User: Which surface of the bacterial Uma2 family endonuclease does this minibinder cover?

Target: MAMAEMMVVKPKMTEEEFIKLPDDGRKYELVDGEAKEVPAGVRHDAIVMRIGYLMYPFAEKVGFLCASSAGFRMVTGNIRSPDVSLVLKGRLPEGQLPEGFMDGAPDLAIEVISPNEDWAELGRKIGEYFMSGAKQVWLVDPQAKTVTIYKSLTDVKVLHAEEEVTGGDLLPELRCKVADLISLP

Starting binder: KKKKKKKKKTKKEKEEELQKKMKELSEMLKKLLEEAKKALKNIDKNDKQYKIIIGIIDFLADLLEKLLEAL

A model of the two together, with the target as the first chain:
């Protein structure tokens, strides 16, 4: 039985139960007590890797850059796994990442938008990130060729293909074109 | 190695502190919800950003409801 089918017949799942789910090769988030499958397209994943590549030299100076398998505990009890996450070293005891899931949202959560994105669900996820301590959320939209930067739930800026994303206080010296984040060479 | 004596919070004191924090959070959520609804008025209903803000509003309202039920 696939994990999604298990959700239909079971009561709300704890984090411990979520961690112990059999590995069926699919990626899941824990949402409202259910394991919710996360889409895993090849093009989507390649863009995630490109974003990580472009950001890593700057991110390693201030913290840790995590890929899409890292789990973060939301104030809702959900476990979310942003496509790319930055965890600033200063927030970590002894400057070290935990072995398992991290408490709270990453300081920066980046979501790469999929073709059949549920926009309302994405909005709920953005709300969770900010209420769980995120400083920024970036939405990378390969189809629209935009990056939308949330510095708060109400401070939002849309950057287009030839405009530059800057890291500001989060990622000093980071500056790259939107087109470069979403172009596959 | 010196140990300073620390006063242990009573169960009642911990509960009162939690209630105060929950009330502060509820007021912050109400303000954020109002700001998000105001931002919505300036956005085309067909724009993906409109639908995203609806999701943000839905999340904030649900979180506020749960918080108020716990108070």
């Amino acid at each position: 039985m696939a994990m999604a089918e298990m959700m239909v017949v079971k009561p709300k799942m704890t984090e411990e139960e979520f961690i112990k789910l059999p590995d069926d090769g699919r990626k899941y988030e824990l949402v409202d007590g259910e394991a919710k499958e996360v889409p895993a397209g090849v093009r989507h994943d390649a863009i995630v890797m490109r974003i990580g590549y472009l950001m890593y030299p700057f991110a390693e100076k201030v913290g840790f850059l995590c890929a899409s398998s890292a789990g973060f505990r939301m104030v809702t009890g959900n476990i979310r796994s942003p496509d790319v996450s930055l965890v600033l070293k200063g927030r970590l005891p002894e400057g070290q990442l935990p072995e398992g899931f991290m408490d709270g949202a990453p300081d920066l959560a980046i979501e790469v938008i999929s073709p059949n994105e549920d926009w309302a669900e994405l909005g709920r996820k953005i709300g969770e990130y900010f209420m769980s301590g995120a400083k920024q959320v970036w939405l990378v939209d390969p189809q629209a060729k935009t990056v939308t930067i949330y510095k708060s739930l109400t401070d939002v800026k849309v950057l287009h293909a030839e405009e530059e994303v800057t890291g500001g206080d989060l990622l000093p010296e980071l500056r790259c074109k939107v087109a470069d984040l979403i172009s596959l060479p | 190695k010196k140990k300073k004596k620390k006063k242990k919070k009573t169960k009642k004191e911990k509960e009162e502190e939690l209630q105060k924090k929950m009330k502060e959070l509820s007021e912050m959520l109400k303000k954020l919800l109002e700001e998000a609804k105001k931002a919505l008025k300036n956005i085309d209903k067909n724009d993906k950003q409109y639908k995203i803000i609806i999701g943000i509003i839905d999340f904030l309202a649900d979180l506020l409801e749960k918080l108020l039920e716990a108070l």

Model: It covers a target helix running through Trp119, Arg124 and Met131, plus nearby strands and loops, mainly using its own second helix. All structures and binding effects here are computed, so experiments might show otherwise. Residues numbered above 71 are the target's; the rest are the binder's unless stated.

User: What do Glu35Ala and Phe59Tyr do?

Model: They are predicted to weaken binding. Ala35 settles against Thr154, but where Phe59 meets Thr76, Arg124, Gly127, Glu128 and Met131, tyrosine keeps only Arg124 and Glu128. Its hydroxyl may suit this partly nonpolar patch poorly.

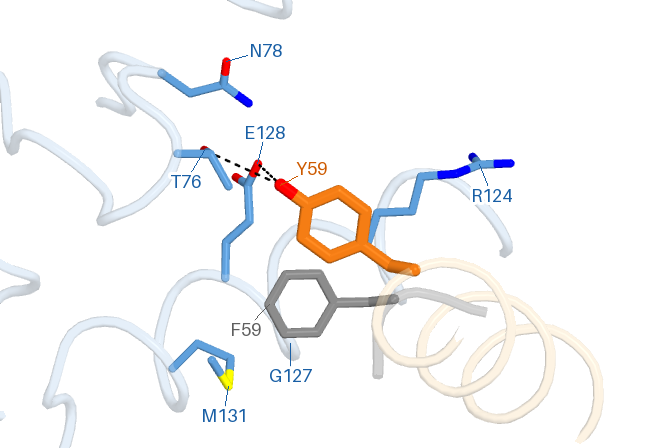
Phe59Tyr near Thr76, Arg124, Glu128 and Met131, with the old side chain gray, the new orange and target residues blue. Here and below, any dashes link polar atoms that lie close in one sampled model; the text follows the consensus of the predictions, so the two can differ.

User: And Leu29Phe with Gln49Met?

Model: This mutant is a poorer predicted binder. Phe29 still touches Met131, but Met28 and Leu63 no longer do. Methionine cannot reproduce Gln49's hydrogen bond to Tyr150.

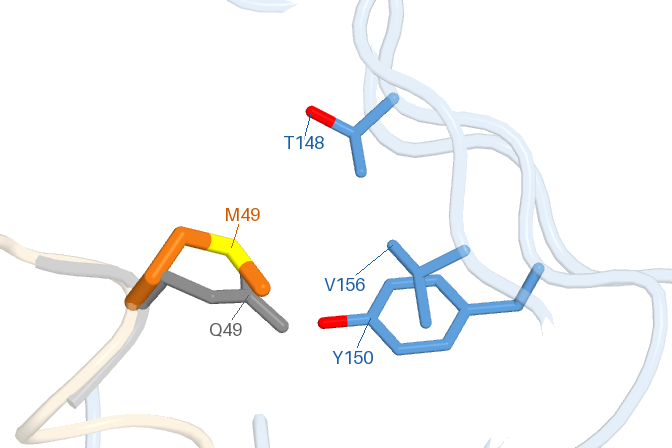
Gln49Met beside Thr148, Tyr150 and Val156.

User: What about Ile56Gln and Phe59Arg?

Model: The mutant is expected to be a far weaker binder. Gln56 keeps the Gly123 and Leu153 contacts, though it is polar. Arg59 forms salt bridges with target Asp32 and Glu128, but leaves Met131 and approaches Arg80 and Arg124. Repulsion and lost packing probably outweigh the bridges.

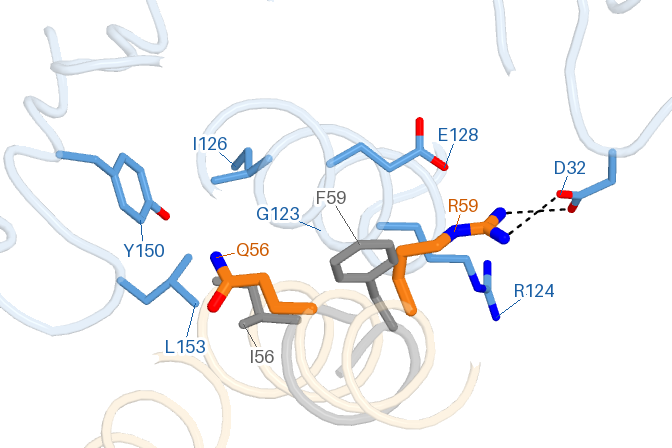
Phe59Arg and Ile56Gln with target Asp32, Arg124, Glu128 and Leu153.

User: Gly55Phe together with Phe59Tyr?

Model: These are predicted to be harmful. Phe55 reaches Trp119 and Ala120, and Tyr59 hydrogen-bonds to Glu128, but the binder shifts. Position 59 again loses packing, and Asp58 loses its salt bridge to Arg124.

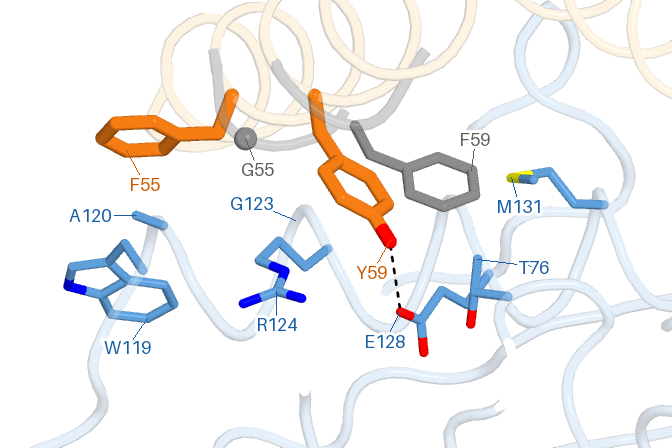
Phe59Tyr and Gly55Phe near Trp119, Ala120, Arg124 and Glu128.

User: How about Met28Tyr and Leu29Met?

Model: They are predicted to be harmless, without improving on the parent sequence, which stays. Position 28 gives up Met131 while position 29 retains it, suggesting that Met28's contact is dispensable.

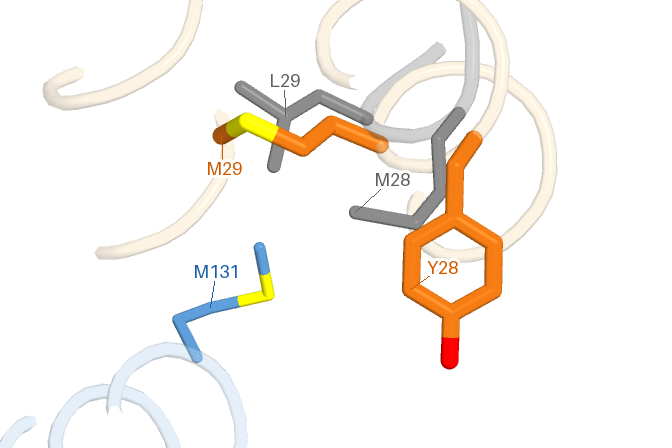
Leu29Met and Met28Tyr beside Met131.

User: Gln49Asn with Ile52Leu?

Model: The pair is predicted to weaken binding. Leu52 keeps Trp119 and adds Leu122, Gly123 and Ile126, but Lys51 leaves Trp119. The hydrogen bond to Tyr150 also disappears, perhaps because asparagine is too short.

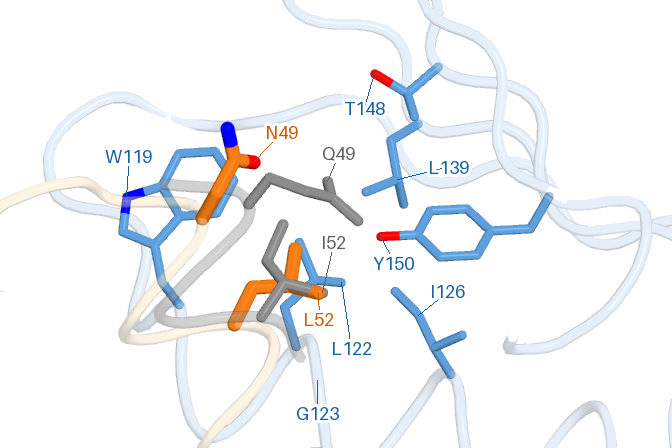
Ile52Leu and Gln49Asn near Trp119, Ile126 and Tyr150.

User: And Ile52Leu with Ile56Phe?

Model: This is a poorer predicted binder. Leu52 spreads as before, and Phe56 adds Ile126 and Tyr150 to isoleucine's Gly123 and Leu153. These contacts do not explain the decline.

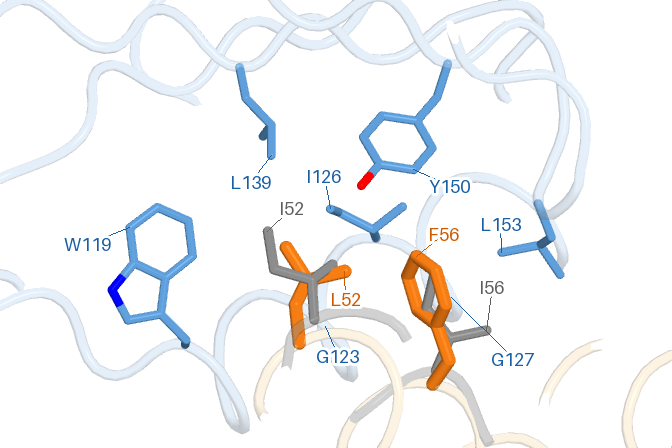
Ile52Leu and Ile56Phe with Trp119, Ile126, Tyr150 and Leu153.

User: What do Met28Glu and Leu32Gln do?

Model: They are predicted to strengthen binding, and both enter the parent sequence. Glu28 only grazes Met131, which methionine rested against, while Gln32 meets Leu153 more fully than leucine did. Polar side chains may suit this edge of the interface, though neither replacement is isolated.

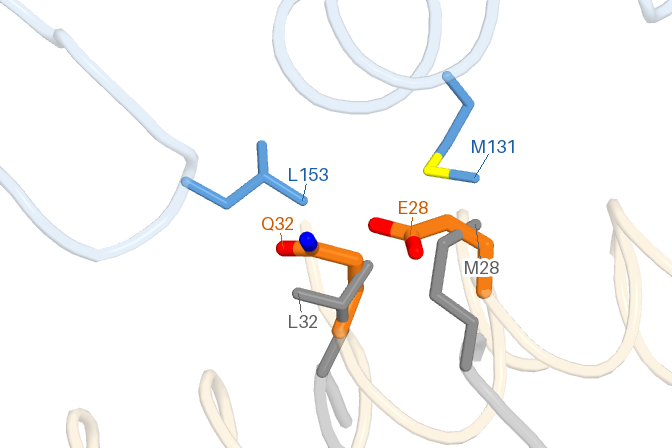
Leu32Gln and Met28Glu beside Met131 and Leu153.

User: Lys51Ile and Ile52Phe?

Model: The mutant is expected to be a weaker binder than the new parent sequence. Both positions keep Trp119; Ile51 adds Ala120, and Phe52 extends to residues including Leu139 and Tyr150. The broader packing leaves the outcome unexplained.

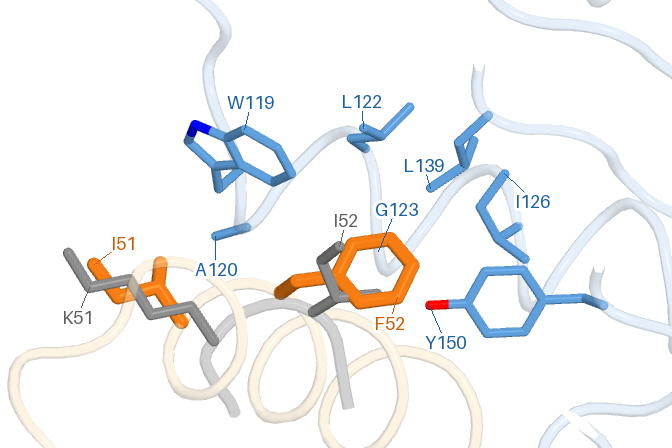
Ile52Phe and Lys51Ile near Trp119, Ala120, Leu139 and Tyr150.

User: What about Phe59Met with Leu60Trp?

Model: They are predicted to be harmful. Trp60 keeps leucine's contacts and hydrogen-bonds to the Gly127 backbone, but Met59 misses Thr76 and Met131, and Gln32 leaves Leu153. A flexible chain may cover this patch less well than a flat ring.

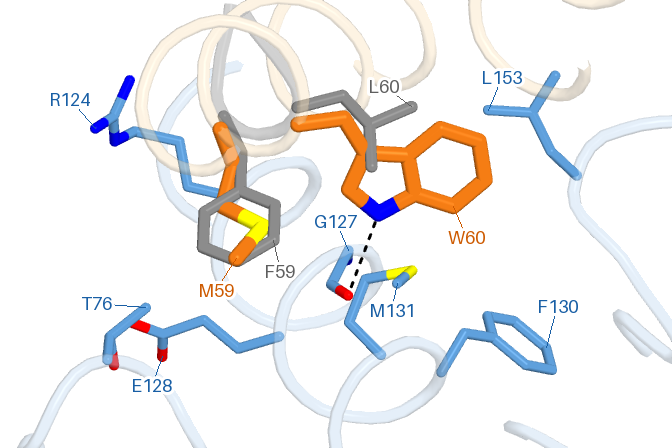
Phe59Met and Leu60Trp with Thr76, Gly127, Met131 and Leu153.

User: Lys51Arg and Leu63Ala?

Model: Predicted binding is about unchanged, so the parent sequence stays. Arginine lies against Trp119 as lysine does, plausibly through a similar hydrocarbon stem. Ala63 meets Met131, which Leu63 only brushes here, while the Leu60 contact with Met131 and the Gln32 contact with Leu153 lapse.

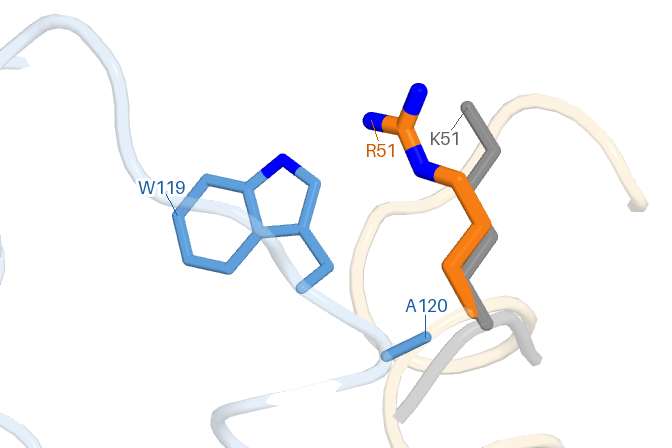
Lys51Arg beside Trp119 and Ala120.

User: How do Asp58Ala and Asp62Leu fare?

Model: They give a poorer predicted binder. In this parent sequence, Asp62 forms the salt bridge with Arg124, with Asp58 nearby. Neither replacement holds a target contact, suggesting that negative charge is useful here.

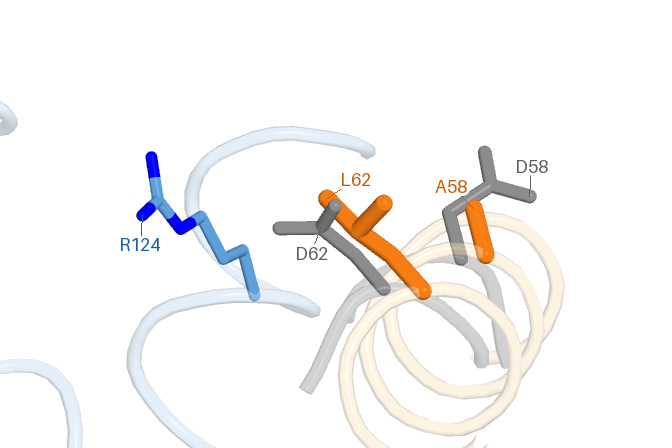
Asp62Leu and Asp58Ala near Arg124.

User: And Leu29Ala with Lys45Pro?

Model: These are predicted to be helpful, and both join the parent sequence. Ala29 largely withdraws from Met131, and Leu25 takes up contact there. Loop position 45 has no lasting target contact either way. Proline might stiffen the loop, but the two contributions cannot be separated.

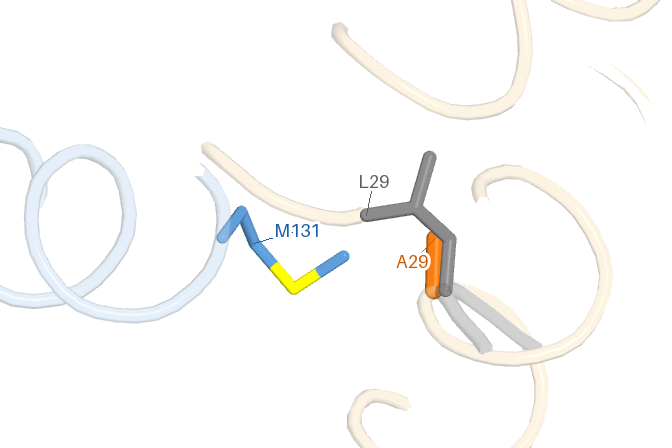
Leu29Ala beside Met131.

User: Gln49Ser and Gly55His?

Model: This mutant is expected to be a weaker binder. Ser49 loses the hydrogen bond to Tyr150. His55 leans on Trp119 and Ala120, while Lys51 parts from Trp119 and the Asp58 bridge to Arg124, present in this parent sequence, breaks.

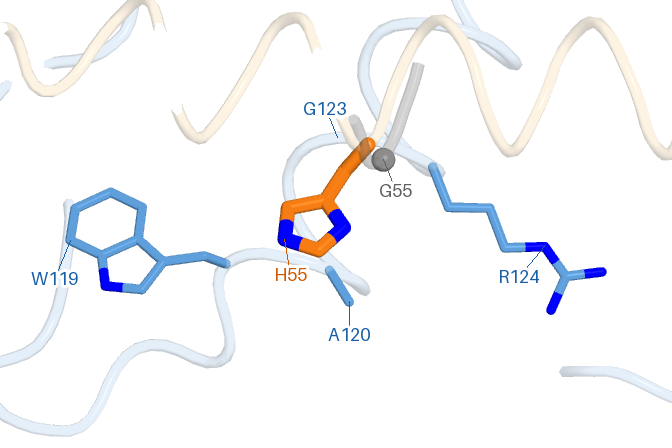
Gly55His near Trp119, Ala120, Gly123 and Arg124.

User: What about Ala39Arg with Gly55Glu?

Model: They are predicted to weaken binding. Arg39 adds Val156 and a hydrogen bond to the Thr154 backbone. Glu55 presses on Ala120 and Gly123, which glycine merely skims, and the same Lys51 and Asp58 interactions vanish.

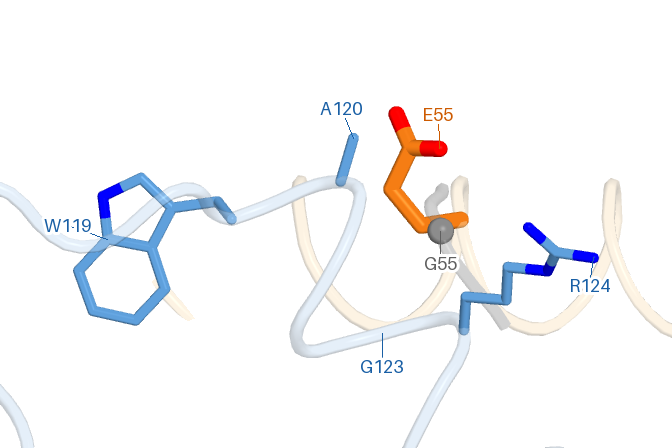
Gly55Glu with Trp119, Ala120, Gly123 and Arg124.

User: Lys48Ala and Leu63Ser?

Model: The result is a far poorer predicted binder. Ala48 still touches Trp119 but cannot form lysine's salt bridge with Asp141. Ser63 stays against Met131, yet Leu25 and Glu28 lose that residue, and Leu25 also leaves Val75. Either end of the interface could be responsible.

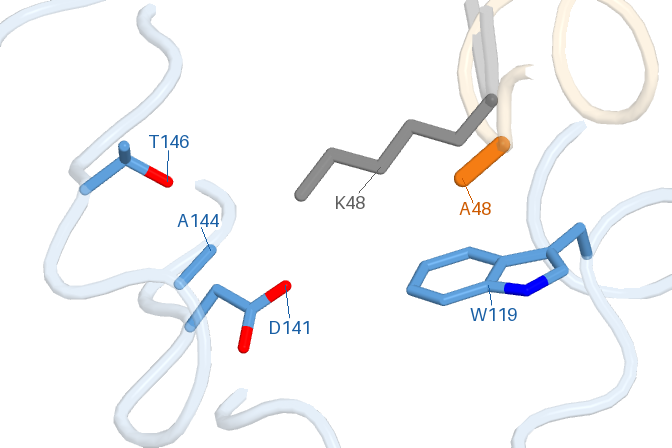
Lys48Ala near Trp119, Asp141, Ala144 and Thr146.

User: How about Ala39Leu and Gly55Ile?

Model: The pair is predicted to be harmful. Leu39 keeps Thr154 and Ile55 meets Ala120 and Gly123, but Ile56 loses Gly123, and Asp58 and Phe59 both lose Arg124. Bulk at position 55 may hold the helices apart.

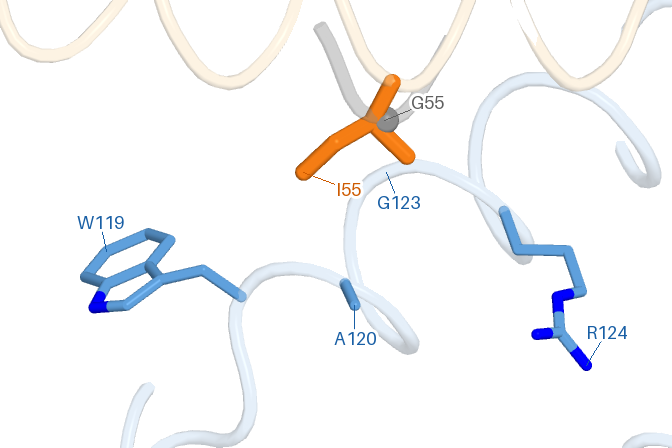
Gly55Ile beside Ala120, Gly123 and Arg124.

User: And Ala36Tyr with Ala39Leu?

Model: This mutant is expected to be a weaker binder. Tyr36 gains packing against Leu153 and Thr154 and a hydrogen bond to the Leu153 backbone. However, position 39 loosens from Thr154 and Gln49 loses its bond to Tyr150, which may cost more.

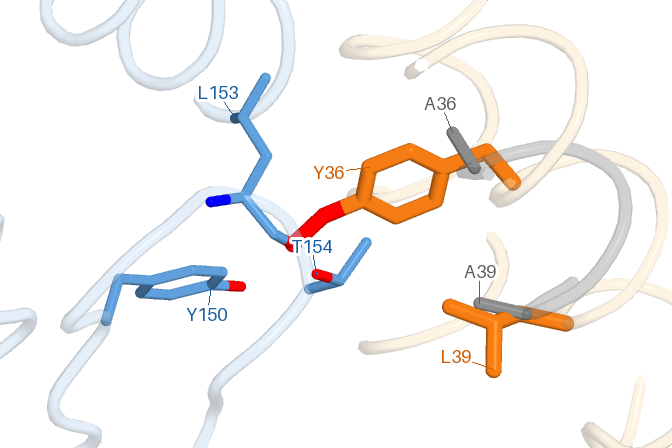
Ala36Tyr and Ala39Leu near Tyr150, Leu153 and Thr154.

User: Which design comes out best overall?

Model: The one carrying Met28Glu, Leu29Ala, Leu32Gln and Lys45Pro. It is a far better predicted binder than the start, with a confidently modelled interface.

Final binder: KKKKKKKKKTKKEKEEELQKKMKELSEEAKKQLEEAKKALKNIDPNDKQYKIIIGIIDFLADLLEKLLEAL

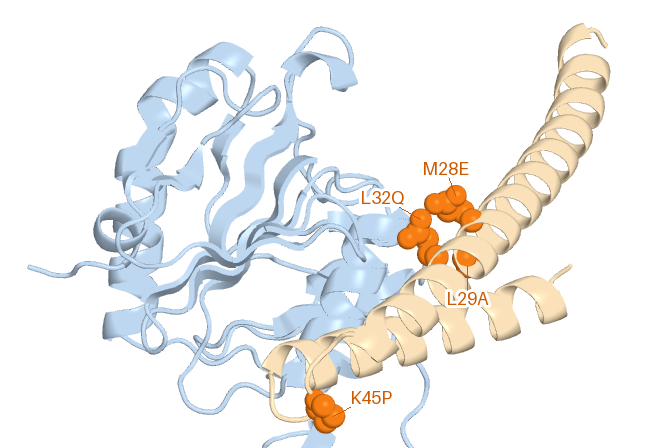
The final complex, with the target pale blue, the binder pale orange and side chains that differ from the start as orange spheres.

User: What does this target want from a binder?

Model: The predictions favor a second helix with Phe59 spanning the patch from Thr76 to Met131, supported by aliphatic Ile52, Ile56 and Leu60, and with glycine at position 55. Around these they favor positive Lys48 opposite Asp141, Gln49 bonding to Tyr150, a long basic side chain at 51 against Trp119, and acidic residues at 58 and 62 near Arg124. Elsewhere, they favor polar residues at 28 and 32, and a small residue at 29 together with proline at 45.

Because replacements come in pairs, each individual preference is an inference. The predictions argue against side chains at 55, aromatic bulk at 52 or 56, replacing Phe59, and trading the salt bridges or the Tyr150 hydrogen bond for extra contact.